Mutations in a nanobody designed against Fumarase D

The binder covers a mostly helical surface of Fumarase D from Yersiniaceae, where aromatic and aliphatic side chains lie beside charged residues and a short polar loop. The structures are models and the binding outcomes are predictions, with no experimental measurement behind either.

Target sequence: MVDEKAANQDDVHAVIGYAVALLLEAERPVHLHEIAALLKHEAEKASNEVFKHNCLNALRLIAEKMN

Starting nanobody (VHH): QVQLVESGGGLVQAGGSLRLSCAASGRTSSISIMGWFRQAQGKEREFVATIIWMVGLAYYTNSVKGRFTISRDDATNTVYLQMNSLKPEDTAIYYCAATSGGTSLFADKPSDFDYWGQGTQVTVSS

The two are predicted to dock like this:
């Protein structure tokens, strides 16, 4: 179910992996700040709640490591 | 470039099922996101479902959650839309769409997509 995926950790990890892949394909630096900025931007523009929750959960994981 | 060909539309009674197919051909290795949109008479084209090719993540508009399933077949570059529990409100022309990506993790607006199929009519009678 789509709502169940909002809490799915595997989906959250997949979003992070795809964000890294996009940065790599664009030949851009893969830094925690770049990943966080991409996730934040995507969450802000998203109208789909499941995707938005995946982005916000991914952002939270990245933010925990940025110290 | 990329060409998209839809099939599987038709007339079905409410509560019924249909399976749409969209075969991609041409330079398909560049496809990053595929999806389905629909357009009812007198309305704007609206997002139905999308699938992120690399990771297989699928997303849906709220009105089709639990009823529609998008899936992919990597071997044939084909995307499917399984539509169950169809309602008269699902009546529309259904379009397959694809984009080679960019820097976006998600696509759910018509302007996000570069390639479009010709559309297939789905009519759900009450």
């Amino acid at each position: 179910m789509v709502d169940e995926k909002a809490a799915n950790q595997d989906d959250v990890h997949a979003v992070i992996g795809y964000a890294v892949a996009l940065l790599l394909e664009a030949e851009r630096p893969v830094h925690l700040h770049e990943i966080a900025a991409l996730l934040k931007h995507e969450a802000e523009k998203a109208s789909n709640e499941v995707f938005k929750h995946n982005c916000l959960n991914a952002l939270r994981l990245i933010a925990e490591k940025m110290n | 470039q990329v060409q998209l060909v839809e099939s599987g539309g038709g007339l079905v009674q409410a509560g019924g099922s249909l399976r749409l197919s969209c075969a991609a051909s041409g330079r398909t290795s560049s496809i990053s996101i595929m999806g389905w949109f629909r357009q009812a008479q007198g309305k704007e084209r609206e997002f139905v479902a999308t699938i992120i090719w690399m990771v297989g993540l699928a997303y849906y508009t709220n009105s089709v959650k639990g009823r529609f399933t998008i899936s992919r077949d990597d071997a044939t570059n084909t995307v499917y839309l399984q539509m169950n529990s169809l309602k008269p409100e699902d009546t529309a022309i259904y379009y397959c769409a694809a984009t080679s990506g960019g820097t976006s993790l998600f696509a759910d607006k018509p302007s996000d997509f570069d390639y479009w199929g010709q559309g297939t009519q789905v009519t759900v009678s009450s």

Numbering is sequential along each chain and follows no antibody scheme. Initially, binder CDR2 covers target Asp11, Ala14, Tyr18 and Ala21 and reaches Asn48, Val50, Phe51 and Asn54. CDR3 lies between target Tyr18, Leu22, Glu42 and Phe51 and extends to the loop at Ser47 and Asn48. All mutations are in the binder, and each mutant is compared with the baseline, the best design up to that point.

1. I52W, in CDR2, is predicted to be deleterious. Ile52 packs against target Tyr18, whereas the tryptophan mutant cannot be placed reliably on the target. The large indole may crowd this site.

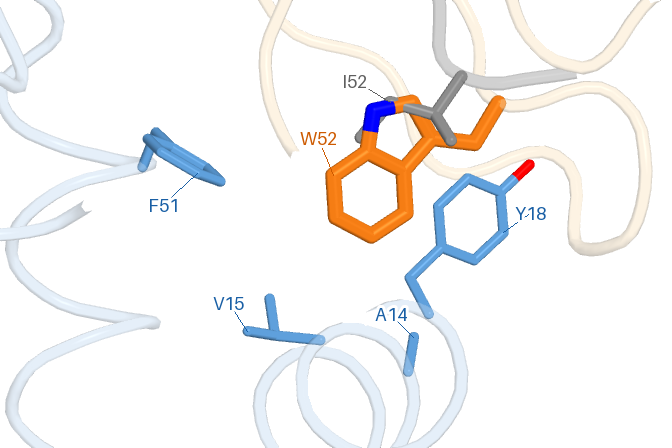
I52W beside target Ala14, Val15, Tyr18 and Phe51, with the old side chain gray, the new one orange and target residues blue. Each close-up shows one of several predicted models, with close polar atoms joined by dashes; only those that persist from model to model count as bonds in the text.

2. With F106Y in CDR3, predicted affinity increases. Tyrosine keeps the phenylalanine's packing on target Asn48 and Phe51 and adds a hydrogen bond to Asn48. That bond plausibly outweighs the one lost between binder Asp108 and target Ser47. This mutant becomes the baseline.

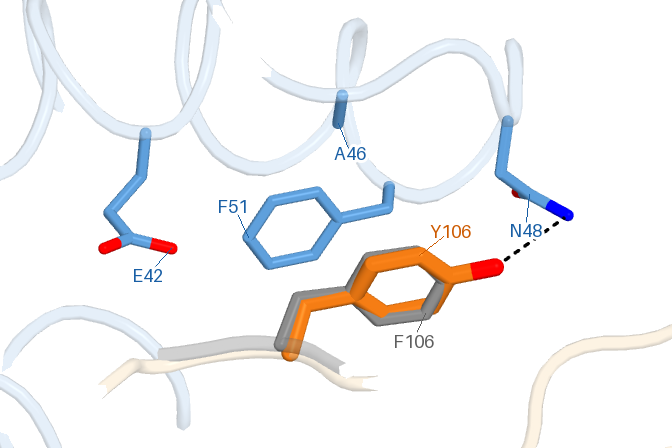
F106Y with target Glu42, Ala46, Asn48 and Phe51.

3. The CDR3 mutant T99L is predicted to bind more tightly. Neither residue makes lasting contact with the target, and binder Ser104 loses its hydrogen bond to target Lys45, so the contacts do not explain the gain. Leu99 is carried forward.

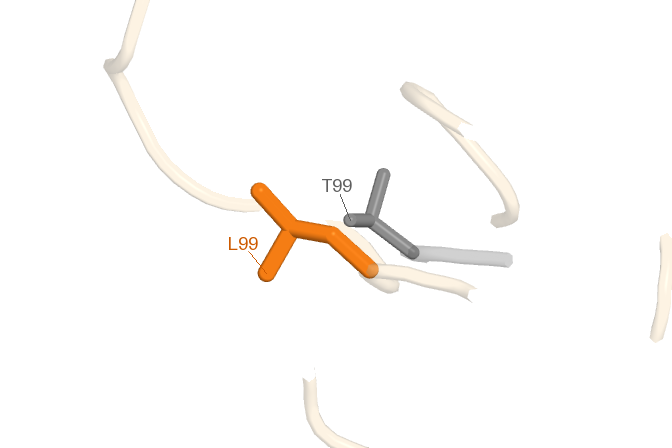
T99L, with no target residue near enough to draw.

4. Combining Y106L and D108T in CDR3 lowers predicted affinity sharply. Tyr106 packs on target Ala46, Asn48 and Phe51 and hydrogen-bonds to Asn48, while Asp108 only grazes the target loop. The mutant has no dependable modelled arrangement. Losing the ring and hydroxyl is a plausible cause, but neither mutation is isolated.

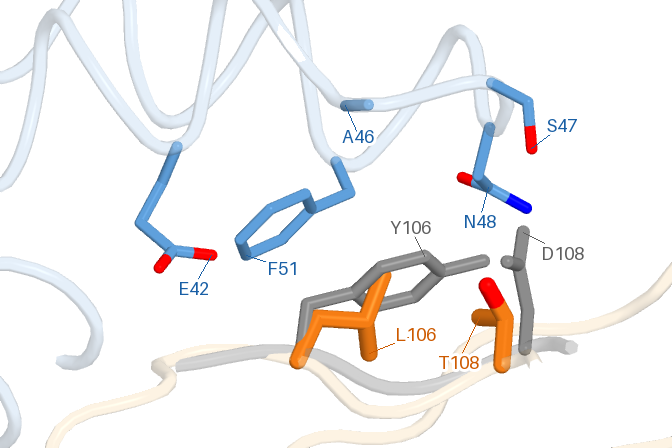
Y106L and D108T with target Glu42, Ala46, Ser47, Asn48 and Phe51.

5. S100R with G102P, both in CDR3, is predicted to be beneficial. Position 100 stays clear of the target, but Pro102 packs on target Tyr18, Leu22 and Glu25, where glycine merely brushes Leu22. Binder Ser104 gains a hydrogen bond to target Glu42, while binder Val55 loses packing on Tyr18. Proline may stiffen the loop, although credit belongs to the pair, and both join the baseline.

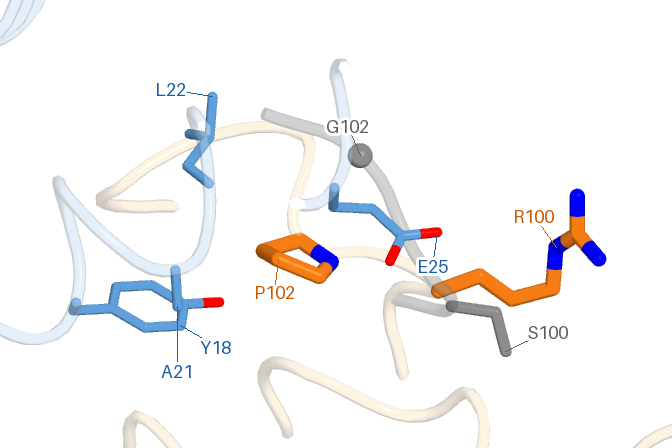
G102P and S100R with target Tyr18, Ala21, Leu22 and Glu25, the old binder overlaid on the new pose.

6. The CDR3 mutant S104P is predicted to bind far more weakly. In the baseline, Ser104 hydrogen-bonds to target Glu42 and Lys45; proline, with no hydroxyl or backbone NH, makes only glancing contact. Binder Pro102 also loses its packing, which suggests a distorted loop.

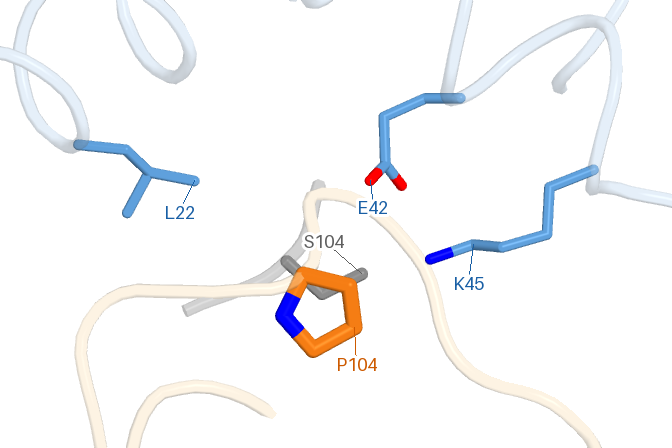
S104P with target Leu22, Glu42 and Lys45.

7. For Y59D in CDR2 with P102F in CDR3, predicted affinity decreases greatly. Tyr59 packs on target Val50 and Phe51 and hydrogen-bonds to Asn54, and Pro102 rests on target Tyr18, Leu22 and Glu25. The mutant's placement is uncertain. Either a charge against hydrophobic residues or a bulky ring in the loop could be responsible.

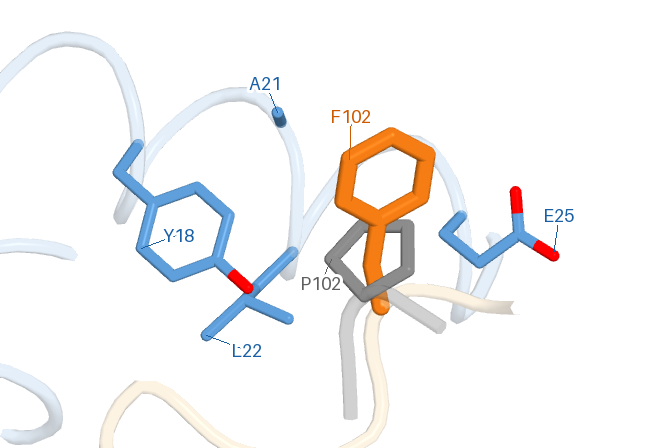
P102F with target Tyr18, Ala21, Leu22 and Glu25.

8. M54E in CDR2 together with P102G is predicted to be strongly deleterious. Met54 packs on target Tyr18 and Ala21, but glutamate only skims Tyr18. Gly102 gives up the proline's packing, and binder Ser104 loses its bond to target Glu42. Both mutations remove nonpolar contact, so their shares cannot be separated.

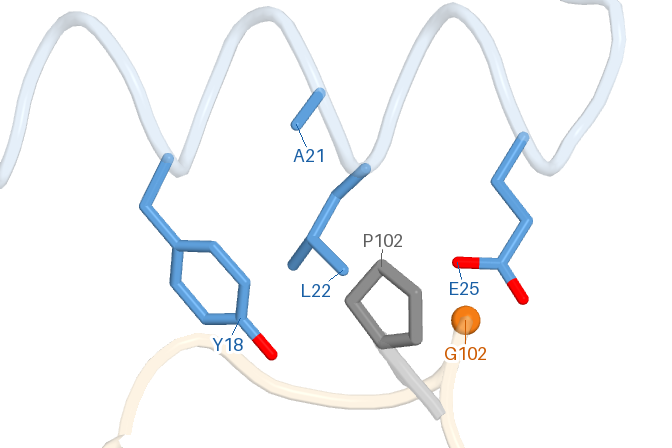
P102G with target Tyr18, Ala21, Leu22 and Glu25.

9. Y59I causes a large fall in predicted affinity. Tyrosine's contacts with target Val50, Phe51 and Asn54 give way to a complex that cannot be modelled with confidence. Isoleucine is hydrophobic but shorter and lacks a hydroxyl, suggesting that nonpolar character is not enough here.

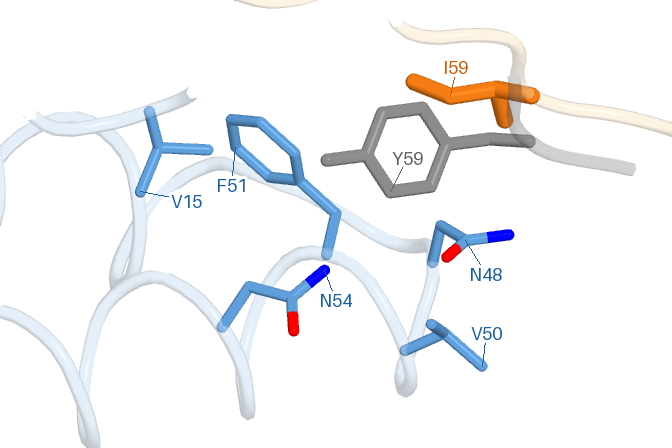
Y59I with target Val15, Asn48, Val50, Phe51 and Asn54.

10. The CDR2 double mutant L57F and Y59L is predicted to bind much more weakly. Leu57 packs on target Asp11 and Ala14 in the baseline, and no reliable pose emerges for the mutant. By analogy with Y59I, removing the tyrosine could suffice, leaving the effect of Phe57 unknown.

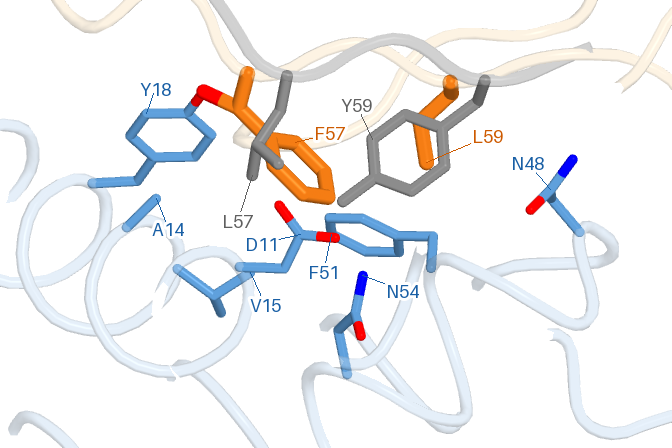
L57F and Y59L with target Asp11, Ala14, Val15, Tyr18, Asn48, Phe51 and Asn54.

11. When S32Y in CDR1 accompanies T103S in CDR3, predicted affinity drops steeply. Tyr32 packs on target Tyr18, which serine scarcely reaches, and position 103 stays marginal to target Leu22. Binder Pro102 loses its packing on Tyr18, so the new ring may displace an existing contact, though T103S could also contribute.

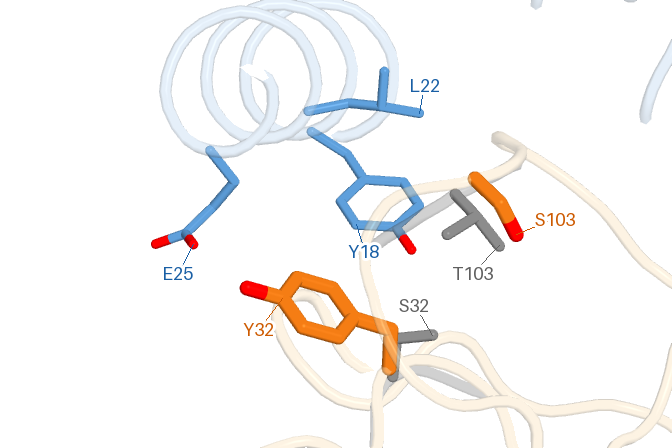
S32Y and T103S with target Tyr18, Leu22 and Glu25.

12. S32D is predicted to be deleterious. Aspartate both packs on and hydrogen-bonds to target Tyr18, so the contacts alone do not account for the result. The cost of partly burying a charge may exceed the value of the bond.

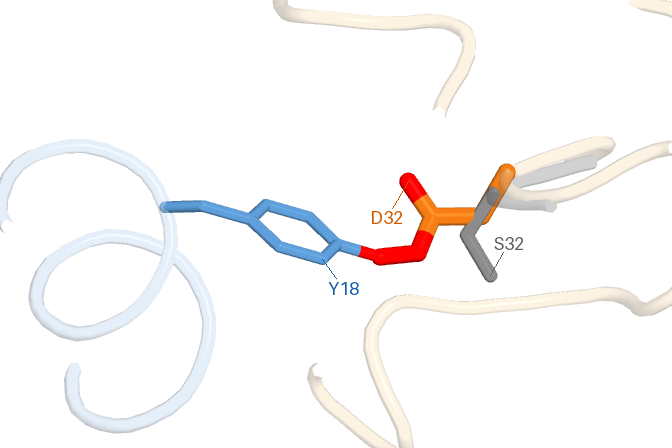
S32D with target Tyr18.

13. With G101K and A107T in CDR3, predicted affinity increases. Lys101 comes just within reach of target Glu25, unlike glycine, and neither residue at 107 holds a contact. Binder Pro102 loses its packing on target Tyr18, Leu22 and Glu25. Charge attraction to Glu25 may help, but the contacts leave the gain largely unexplained. Both mutations enter the baseline.

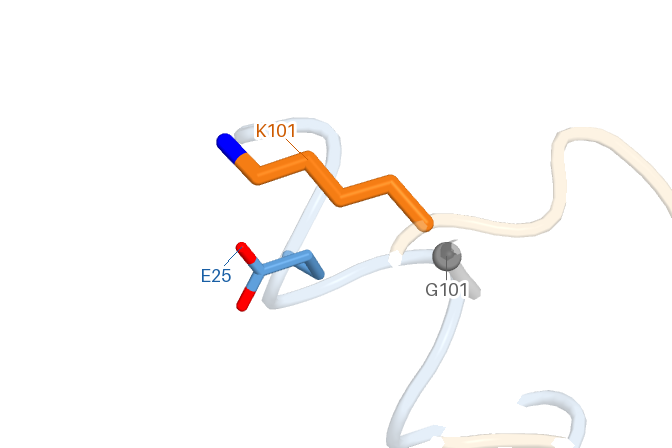
G101K with target Glu25.

14. L105Y with Y106T, in CDR3, is predicted to be highly deleterious. Leu105 nestles among target Tyr18, Ala19, Leu22, Leu38, Glu42 and Phe51, with a backbone hydrogen bond to Glu42, and Tyr106 engages target Asn48 and Phe51. The mutant finds no convincing placement. Tyrosine may overfill the leucine's pocket, and threonine may be too short to replace the ring.

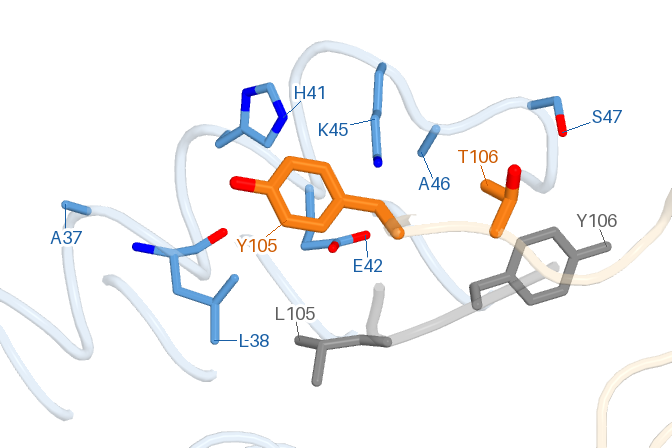
L105Y and Y106T, overlaid on the earlier design's pose, with target Ala37, Leu38, His41, Glu42, Lys45, Ala46 and Ser47.

15. The Y59K mutant is predicted to bind far more weakly. Its position on the target is poorly defined. Lysine can donate hydrogen bonds, but its flexible, charged side chain is probably a poor substitute for a ring against target Val50 and Phe51.

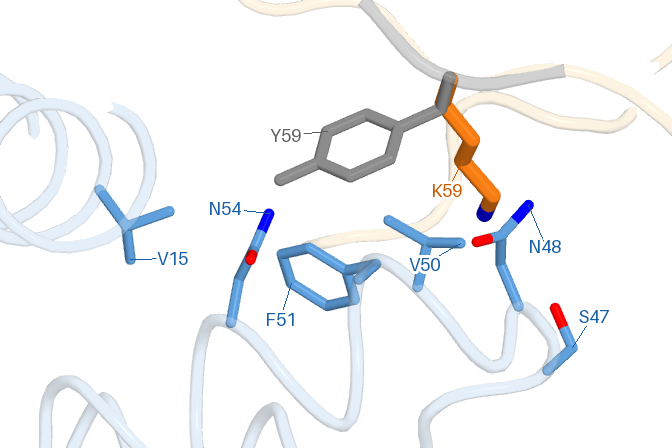
Y59K, overlaid on the earlier design's pose, with target Val15, Ser47, Asn48, Val50, Phe51 and Asn54.

16. D108N, in CDR3, decreases predicted affinity. Asp108 hydrogen-bonds to target Ser47 in this baseline, whereas asparagine makes only slight contact, perhaps because an amide is a weaker acceptor than a carboxylate. Binder Pro102 regains packing on target Tyr18, but binder Met54 loses it.

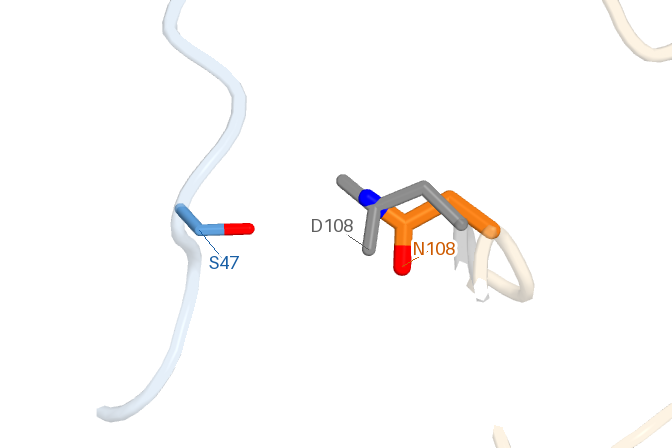
D108N with target Ser47.

17. Y59F is predicted to be strongly deleterious. The ring packs on target Asn48, Val50 and Phe51, but the hydrogen bond to Asn54 is gone. Binder Tyr60 and Tyr106 lose their bonds to Asn48, and binder Leu57 leaves target Val15; a new backbone bond from binder Leu105 to target Tyr18 does not compensate. Since only the hydroxyl is removed, it appears to help align the wider interface.

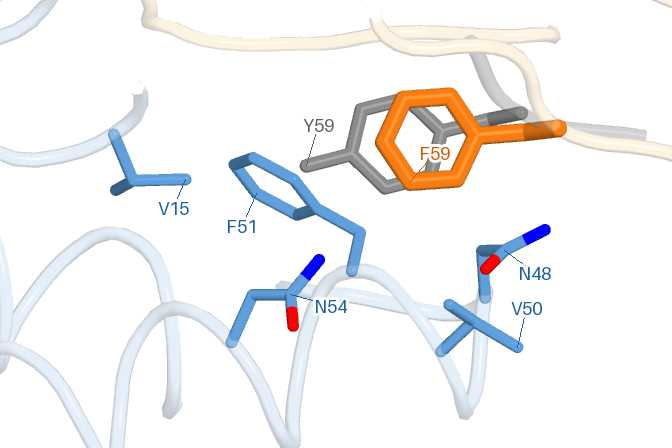
Y59F with target Val15, Asn48, Val50, Phe51 and Asn54.

18. The I52Y mutant is predicted to bind more weakly. Tyrosine still packs on target Tyr18, and binder Tyr106 gains contact with target Ala46, but binder Met54 loses target Ala21. As with tryptophan, extra bulk may unsettle CDR2.

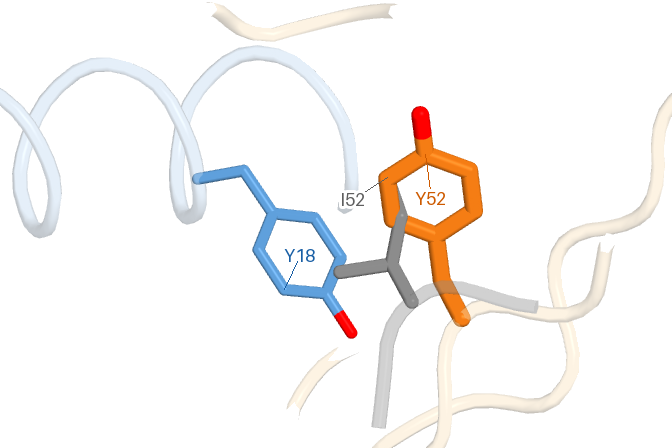
I52Y with target Tyr18.

The best design overall is mutant 13, which carries T99L, S100R, G101K, G102P, F106Y and A107T. Its interface is modelled with confidence, and it is predicted to bind far more tightly than the starting nanobody.

Final sequence: QVQLVESGGGLVQAGGSLRLSCAASGRTSSISIMGWFRQAQGKEREFVATIIWMVGLAYYTNSVKGRFTISRDDATNTVYLQMNSLKPEDTAIYYCAALRKPTSLYTDKPSDFDYWGQGTQVTVSS

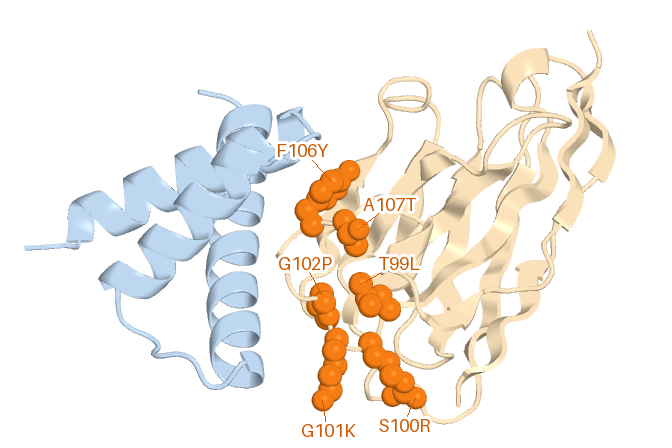
The final complex, with the target pale blue, the binder pale orange and side chains that differ from the start as orange spheres.

For this target, the predictions favor hydrophobic packing around Tyr18 and Phe51, bordered by hydrogen bonds. Binder position 59 calls for tyrosine, with its ring on target Val50 and Phe51 and its hydroxyl available to Asn54. Binder Leu105 suits the pocket between target Tyr18, Leu22, Leu38 and Phe51. At the target loop, binder Tyr106 and the backbone of framework Tyr60 bond to Asn48, and binder Asp108 to Ser47. Aliphatic binder residues Ile52, Met54, Val55 and Leu57 cover the target helix from Asp11 to Ala21. Leu99 and the pairs Arg100 with Pro102 and Lys101 with Thr107 are also favored in CDR3, despite making no firm target contact in the final model.

The predictions disfavor large aromatics at binder position 52, aspartate at 32, proline at 104, asparagine at 108 and every replacement tried for Tyr59. Substitutions at 54, 57 and 105 fare badly too, but appear only in double mutants. An added contact with target Tyr18 does not by itself signal higher predicted affinity.